The target was the CRISPR-associated endoribonuclease Cas2 from Sutterella.

Target sequence: MSLYVKYLVCYDISNTRTRSKFFDFLKDLGLTPIQKSVFFGDLKTPEVRSLKAAAEKWLDASCDSCLYFPCHLKVEDIRKCFGLKHFTYIEPHENRVI

Starting nanobody, numbered sequentially along the chain: QVQLVESGGGLVQPGGSLRLSCAASGFLNDDSRMGWYRQAPGKQRELVARFISDDITIYADSVKGRFTISGDNAKNTVYLQMNSLKPEDTAVYYCNARILSDDDPAKFYDYWGQGTQVTVSS

Computed backbone of the complex, before any changes:
């Protein structure tokens, strides 16, 4: 049984078409944008592998970057940051029907 | 412009299996992505699975380990193998093609099939 781990995902992508694809992919993966090019959310091991594979497939290593680190941030901690008082996030625990 | 035809739905007992298929006709560019959504009565349509490549697939948490999405090299066809079906999987399943616009790199178009009913009941 794999567990969800909180990740911070940050990218710098030069090509606009590639950036749009990657943004859309991160949303599909269940991550939430915090600010431009910065996403936060819960990932399991297979999803981390998919993130890595997508970066390798679409990004140009000569001019693009994608950082993805496990973190211990909580939603309340994010809300304490400047400009993020109203940040909302739905925890993955289940069974959320959308 | 793009037409999607789903098949494979039906009535099945809990624990059973079904395989959905979706064939696209019309133009899909290299950045197009196909996937499956479902909508149960009184609920919002939800992503079930997205196929990007053999290495890159996305699943809703509720179906992980039970459902498998795959694509066909004969093209423009995706399959959803649904195993260990539960009553809560009962829904209309829609094929989706999401196409990144050639004219506007920030715009996506979504195309939908008519849907195929999957009913899981004892």
């Amino acid at each position: 049984m794999s567990l969800y781990v909180k990740y911070l995902v940050c990218y710098d992508i030069s090509n606009t078409r590639t950036r749009s694809k990657f943004f859309d992919f991160l949303k599909d993966l269940g991550l939430t944008p915090i600010q431009k090019s910065v996403f936060f959310g819960d990932l399991k091991t297979p999803e981390v592998r998919s993130l890595k594979a997508a970066a390798e497939k679409w990004l140009d290593a000569s001019c693009d970057s994608c950082l993805y680190f496990p973190c211990h941030l909580k939603v309340e901690d994010i809300r304490k940051c400047f400009g993020l008082k109203h940040f909302t996030y739905i925890e993955p625990h289940e069974n959320r029907v959308i | 412009q793009v037409q999607l035809v789903e098949s494979g739905g039906g009535l099945v007992q809990p624990g059973g299996s079904l395989r959905l298929s979706c064939a696209a006709s019309g133009f899909l560019n290299d950045d197009s992505r196909m996937g499956w959504y479902r909508q149960a009565p009184g609920k919002q349509r939800e992503l079930v699975a997205r196929f990007i490549s053999d290495d890159i697939t996305i699943y809703a948490d509720s179906v992980k380990g039970r459902f498998t999405i795959s694509g066909d090299n004969a093209k423009n066809t995706v399959y959803l193998q649904m195993n260990s079906l539960k009553p809560e999987d009962t829904a209309v399943y829609y094929c989706n093609a999401r196409i990144l616009s050639d004219d506007d790199p920030a715009k996506f178009y979504d195309y939908w099939g008519q849907g195929t009913q999957v009913t899981v009941s004892s």

Every structure and binding outcome here was computed, and none was measured.

## Step 1: T57K

With the starting nanobody as the point of comparison, the predicted outcome for T57K, in CDR2, was a gain. Thr57 had only grazed the target's Ser50, and lysine did the same, so the benefit may have been indirect. Nearby, the binder's Arg50 and Ile58 gained packing against target Asp28 and Leu29 respectively, while some packing on target Arg17 and Asp24 was lost. This variant became the current lead.

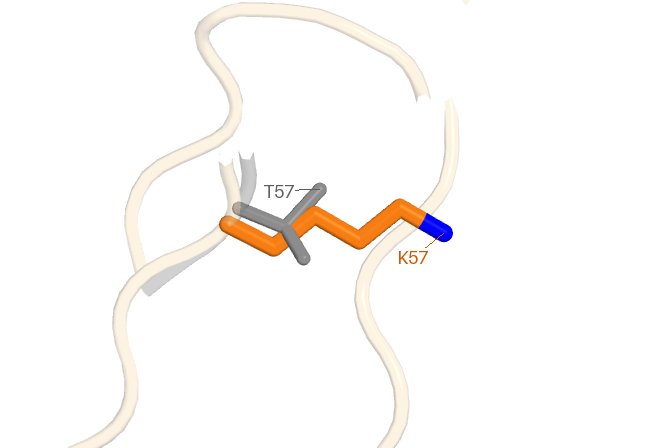
T57K, with the old side chain in gray and the new in orange; target residues, blue in the close-ups, are too distant to appear here. Only one of the repeated predictions is pictured each time, with dashes for its possible hydrogen bonds; some don't hold up in repeat predictions, and the text doesn't count them.

## Step 2: D31Y

Upon the CDR1 swap D31Y, the complex was predicted to form far less readily. Asp31 had made salt bridges with the target's Arg17 and Lys21, and the tyrosine variant could not be placed reliably. A neutral ring probably could not stand in for a carboxylate between these positive side chains.

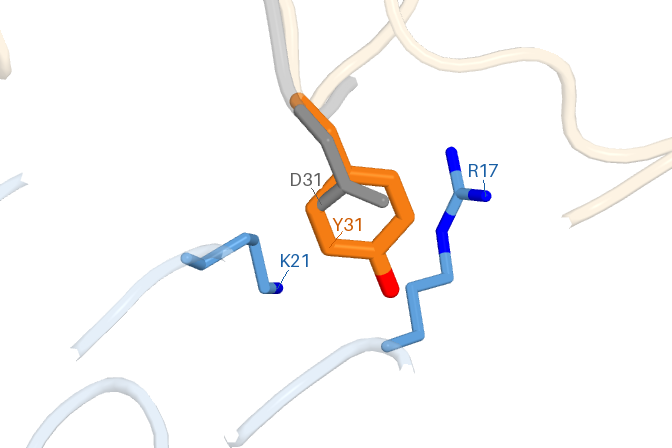
D31Y laid onto the earlier pose, with target Arg17 and Lys21.

## Step 3: I58M

Following I58M, in CDR2, predicted binding was sharply reduced. Ile58 had rested against the target's Phe25, Asp28 and Leu29, whereas methionine left the binding mode uncertain. Both residues are hydrophobic, so methionine's longer, unbranched shape was a plausible cause.

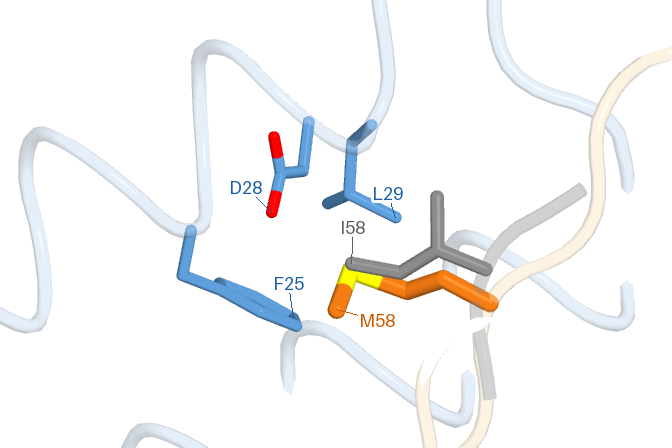
I58M beside target Phe25, Asp28 and Leu29.

## Step 4: I58T

I58T, at the same position, was a predicted improvement on the current lead. Threonine kept isoleucine's contacts with target Phe25, Asp28 and Leu29, and the binder's Asp55 gained a backbone hydrogen bond to target Ser50. Threonine branches like isoleucine but is smaller and more polar, which may have suited a site bordered by an aspartate. The swap was carried forward with T57K.

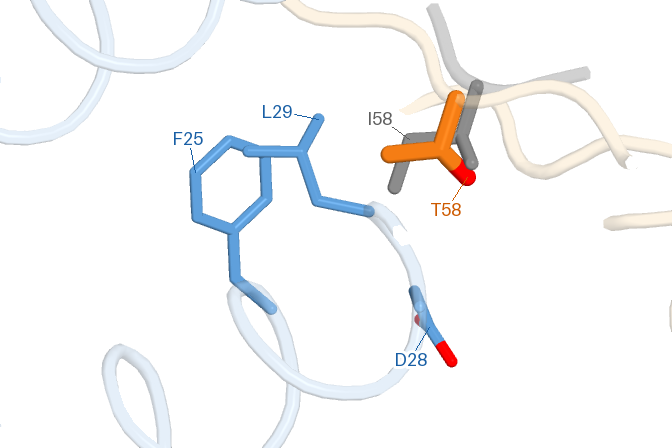
I58T beside target Phe25, Asp28 and Leu29.

## Step 5: D55Y

For D55Y, in CDR2, the computed verdict was a large loss. Asp55 had bonded to target Ser50 through its backbone, and with tyrosine no dependable complex emerged. That contact alone did not explain the result, although a bulky ring could have changed the loop shape that presented the backbone.

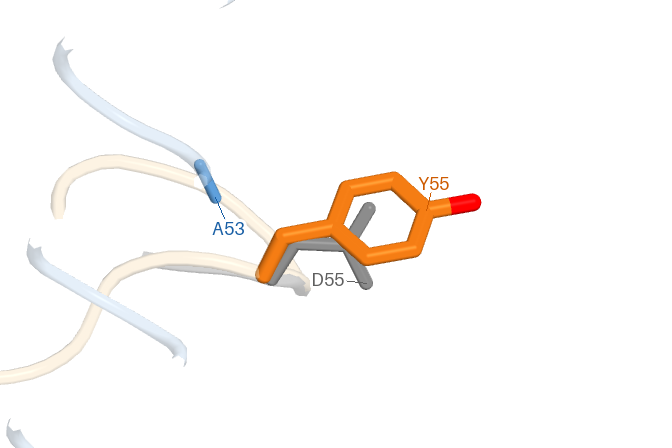
D55Y laid onto the earlier pose, with target Ala53.

## Step 6: A106T

Against the current lead, the predicted outcome for A106T, in CDR3, was a heavy loss. Ala106 had only brushed the target's Ser20, yet the threonine variant had no well-defined position on the target. So slight a contact offered no clear explanation.

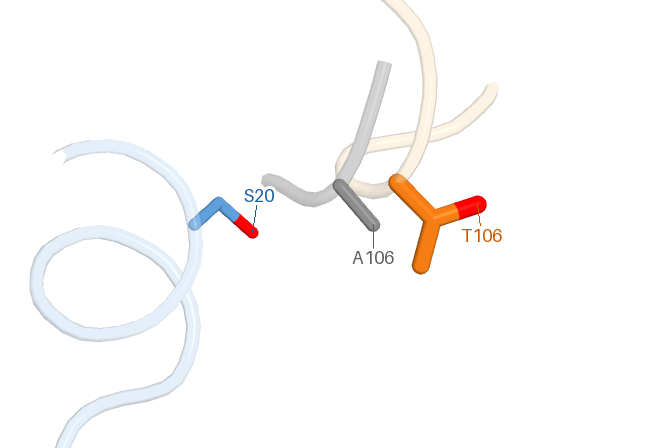
A106T laid onto the earlier pose, with target Ser20.

## Step 7: S101A

Upon S101A, also in CDR3, the complex was expected to form much less readily. Ser101 had made a backbone hydrogen bond to target Arg17, and the alanine model was too uncertain to interpret. Alanine offers the same backbone groups, so the missing hydroxyl may have mattered for holding the loop in shape.

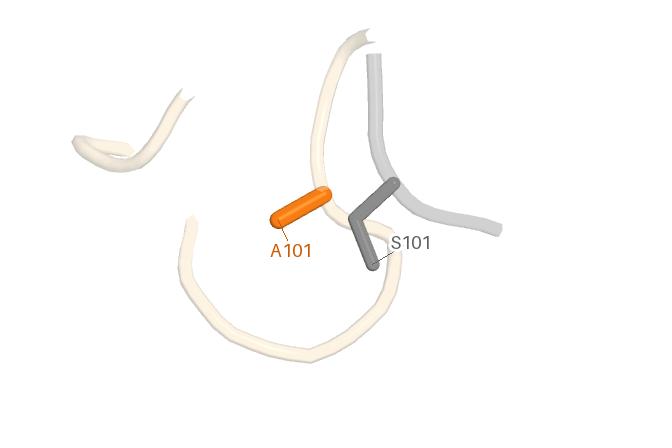
S101A laid onto the earlier pose, with no target residue near enough to draw.

## Step 8: I56L

Following the CDR2 swap I56L, modelled binding was greatly reduced. Ile56 had nestled among the target's Phe25, Ala53, Ala54 and Lys57, while leucine gave no trustworthy arrangement. The two side chains are isomers, which suggested that this helical surface was sensitive to shape as well as hydrophobicity.

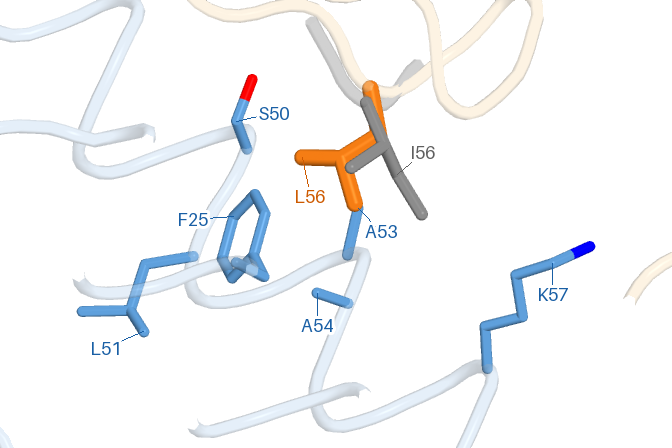
I56L laid onto the earlier pose, with target residues including Phe25, Ala53, Ala54 and Lys57.

## Step 9: D31Y

D31Y, tried now on a lead that included I58T, was a steep predicted regression. Asp31 had still been paired with target Arg17 and Lys21, and the tyrosine variant again could not be placed. The change in CDR2 had apparently not relieved the need for this charge in CDR1.

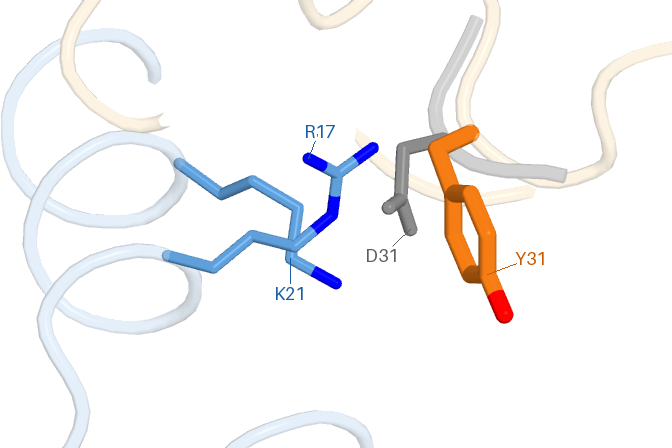
D31Y overlaid on the earlier pose, beside target Arg17 and Lys21.

## Step 10: R33Y

The computed verdict on R33Y, in CDR1, was a gain. Arg33 had formed a salt bridge with target Asp24, lain against target Lys21 and hydrogen-bonded to that lysine's backbone. Tyrosine gave all of this up and leaned on the target's Trp58. Aromatic packing may have been worth more here than polar bonds that compete with water. R33Y joined T57K and I58T in the current lead.

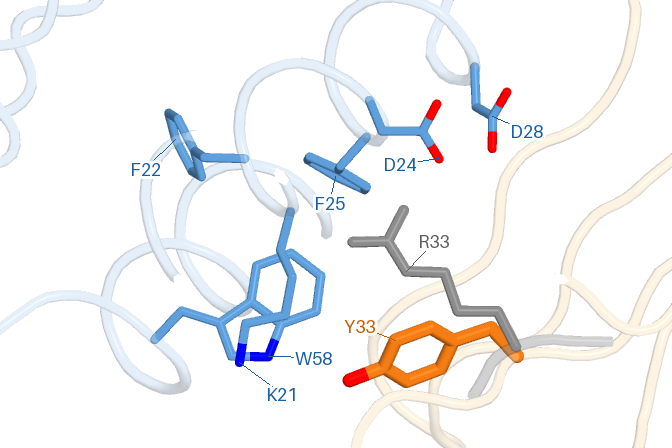
R33Y among target residues including Lys21, Asp24, Phe25 and Trp58.

## Step 11: I52W

Compared with this lead, the predicted outcome for I52W, in CDR2, was a large loss. Ile52 had touched the target's Phe25, Lys57 and Trp58. Tryptophan kept Phe25 and Trp58, left Lys57, and reached target Asp24 and Asp28, hydrogen-bonding to the latter.

Although other contacts appeared too, the binder lost the packing of Tyr33 on target Trp58 and of Asp31 on target Lys21, along with the bond from Asp55 to target Ser50. The large ring probably made its contacts at the expense of well-placed neighbours.

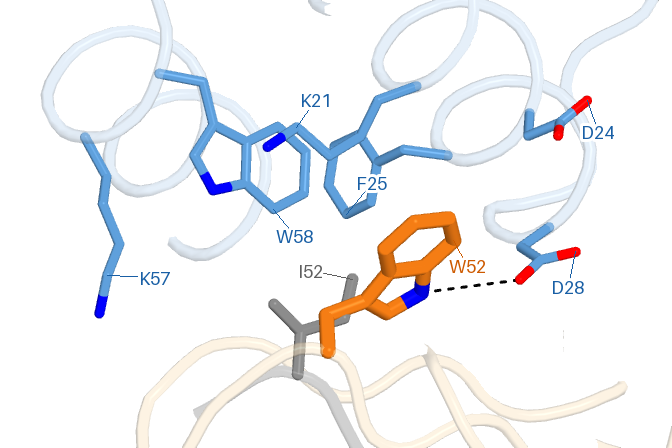
I52W among target residues including Asp24, Phe25, Asp28, Lys57 and Trp58.

## Step 12: I56F

Upon I56F, in CDR2, the complex was predicted to form far less readily. Isoleucine's fit against target Phe25, Ala53, Ala54 and Lys57 gave way to an unresolved binding mode. Together with the leucine result, this pointed to a preference for isoleucine's particular shape, which branches close to the backbone.

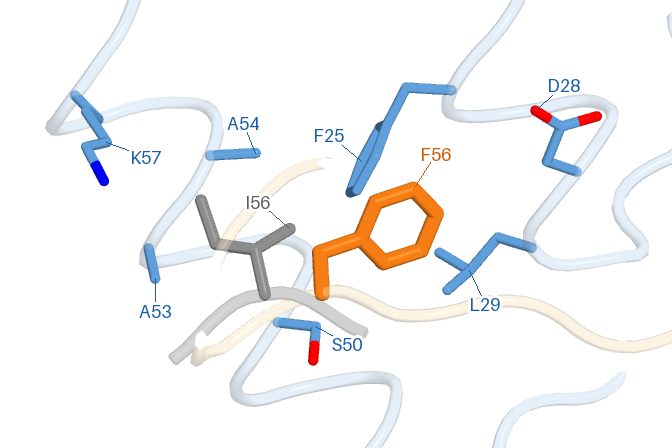
I56F among target residues including Phe25, Ala53, Ala54 and Lys57.

## Step 13: D102Y

Following D102Y, in CDR3, expected binding fell steeply. Asp102 had formed a salt bridge with the target's Arg17, and no reliable contacts could be assigned to tyrosine. Lost charge, added bulk or both could have been responsible.

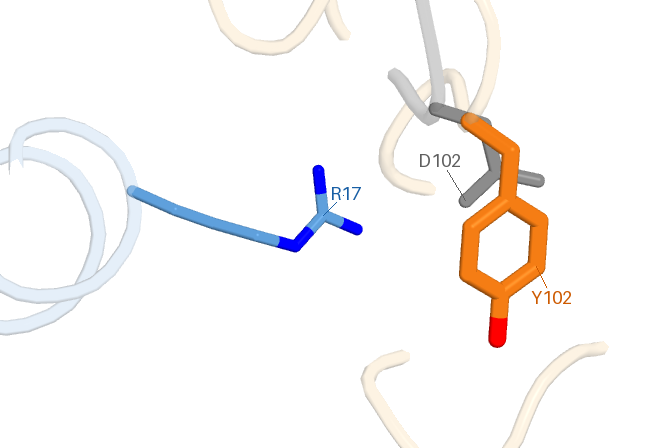
D102Y laid onto the earlier pose, with target Arg17.

## Step 14: D102R

D102R was a severe predicted regression from the current lead. It replaced the acidic partner of target Arg17 with another positive residue, and the model settled on no convincing complex. Repulsion was plausible, but neutral tyrosine had also fared badly, so losing the small acidic side chain may have been enough.

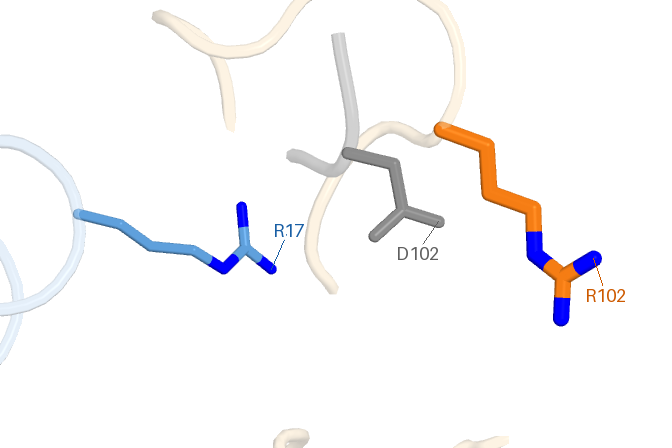
D102R laid onto the earlier pose, with target Arg17.

## Step 15: L100F

For L100F, in CDR3, the computed verdict was a loss. Leu100 had lain against target Arg17 and Lys21, with a backbone hydrogen bond to Arg17. Phenylalanine touched Ser20 and Lys21 instead. The binder's Pro105 also lost its backbone bond to target Ser20, and Phe108 came away from Ser20 and Asp24. The ring seemed to have displaced the loop without offering a polar bond in return.

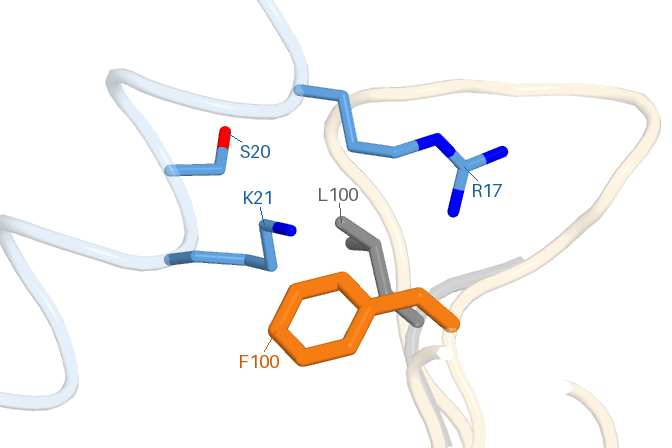
L100F beside target Arg17, Ser20 and Lys21.

## Step 16: F108Y

Relative to the current lead, the predicted outcome for F108Y, in CDR3, was a loss. Phe108 had sat against the target's Ser20 and Asp24, whereas tyrosine only skimmed Asp24. New packing by the binder's Asp31 on target Arg17, and by Asp61 on target Tyr4, did not compensate. The added hydroxyl may have kept the ring from seating.

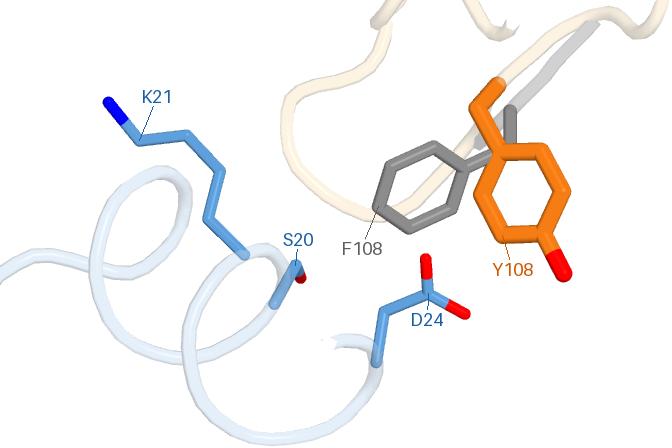
F108Y beside target Ser20, Lys21 and Asp24.

## Step 17: D102E

Upon D102E, in CDR3, the complex was predicted to form about as readily as before. Aspartate's salt bridge with target Arg17 dwindled to a marginal contact, and the binder's Leu100 lost its backbone bond to that arginine. Given the tyrosine and arginine results, a nearby negative charge may have mattered more than an exact bridge. The current lead kept Asp102.

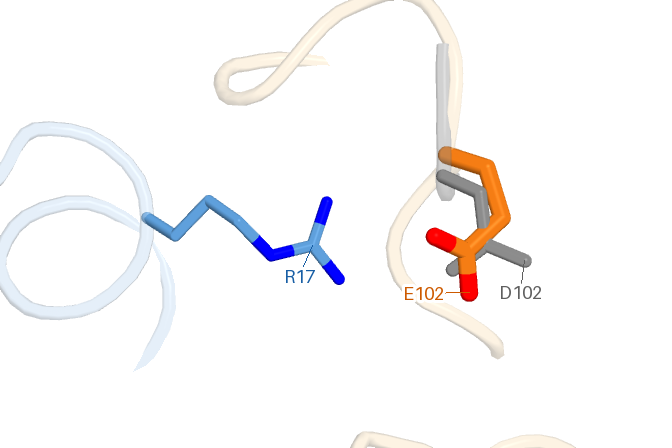
D102E beside target Arg17.

## Step 18: L100Y

Following L100Y, in CDR3, predicted binding was essentially unaltered. Tyrosine retained leucine's packing on target Arg17 and Lys21, added Ser20 and hydrogen-bonded to Asp24, but lost the backbone bond to Arg17. The binder also gave up the Arg98 salt bridge to target Asp24, and both the Pro105 bond and the Phe108 packing at target Ser20. The hydroxyl, which phenylalanine lacks, may have offset these costs. Leu100 stayed.

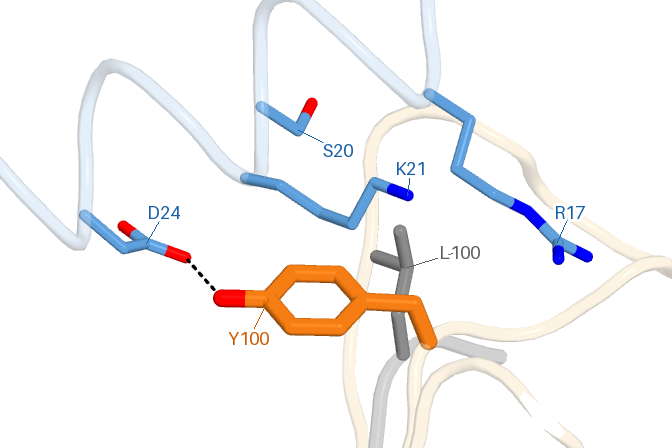
L100Y beside target Arg17, Ser20, Lys21 and Asp24.

## The resulting design

The best design overall carried R33Y, T57K and I58T. It was predicted to bind far better than the starting nanobody, and its interface was modelled with confidence.

Final sequence: QVQLVESGGGLVQPGGSLRLSCAASGFLNDDSYMGWYRQAPGKQRELVARFISDDIKTYADSVKGRFTISGDNAKNTVYLQMNSLKPEDTAVYYCNARILSDDDPAKFYDYWGQGTQVTVSS

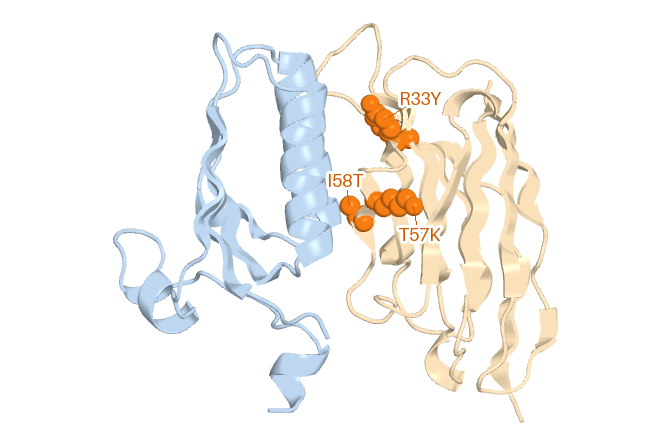
The whole final complex, with the target in pale blue, the binder in pale orange and the side chains changed by R33Y, T57K and I58T as orange spheres.

## What the predictions favored

On the target's hydrophobic patch around Phe25, Leu29, Ala53, Ala54 and Trp58, the predictions favored compact, branched side chains from the binder's CDR2: Ile52, Ile56 and Thr58. An aromatic Tyr33 from CDR1 joined them against target Trp58. Lysine was preferred to threonine at binder position 57, and in the final model both it and Asp55 bonded to target Ser50 through their backbones.

Around the target's basic Arg17 and Lys21, they favored acidic binder residues, with aspartate at 31 and either aspartate or glutamate at 102. CDR3 lay along this helix best with leucine or tyrosine at 100, serine at 101, alanine at 106 and phenylalanine at 108. The binder's Arg98, Arg50 and Lys64 met target Asp24, Asp28 and Glu47 respectively, though no swap tested those pairs.

The predictions argued against removing the negative charges near target Arg17, enlarging or reshaping the binder's Ile52 and Ile56, and placing methionine at 58, tyrosine at 55 or phenylalanine at 100. They also discouraged treating small changes in CDR3 as safe, or pursuing a new contact that cost neighbouring residues theirs.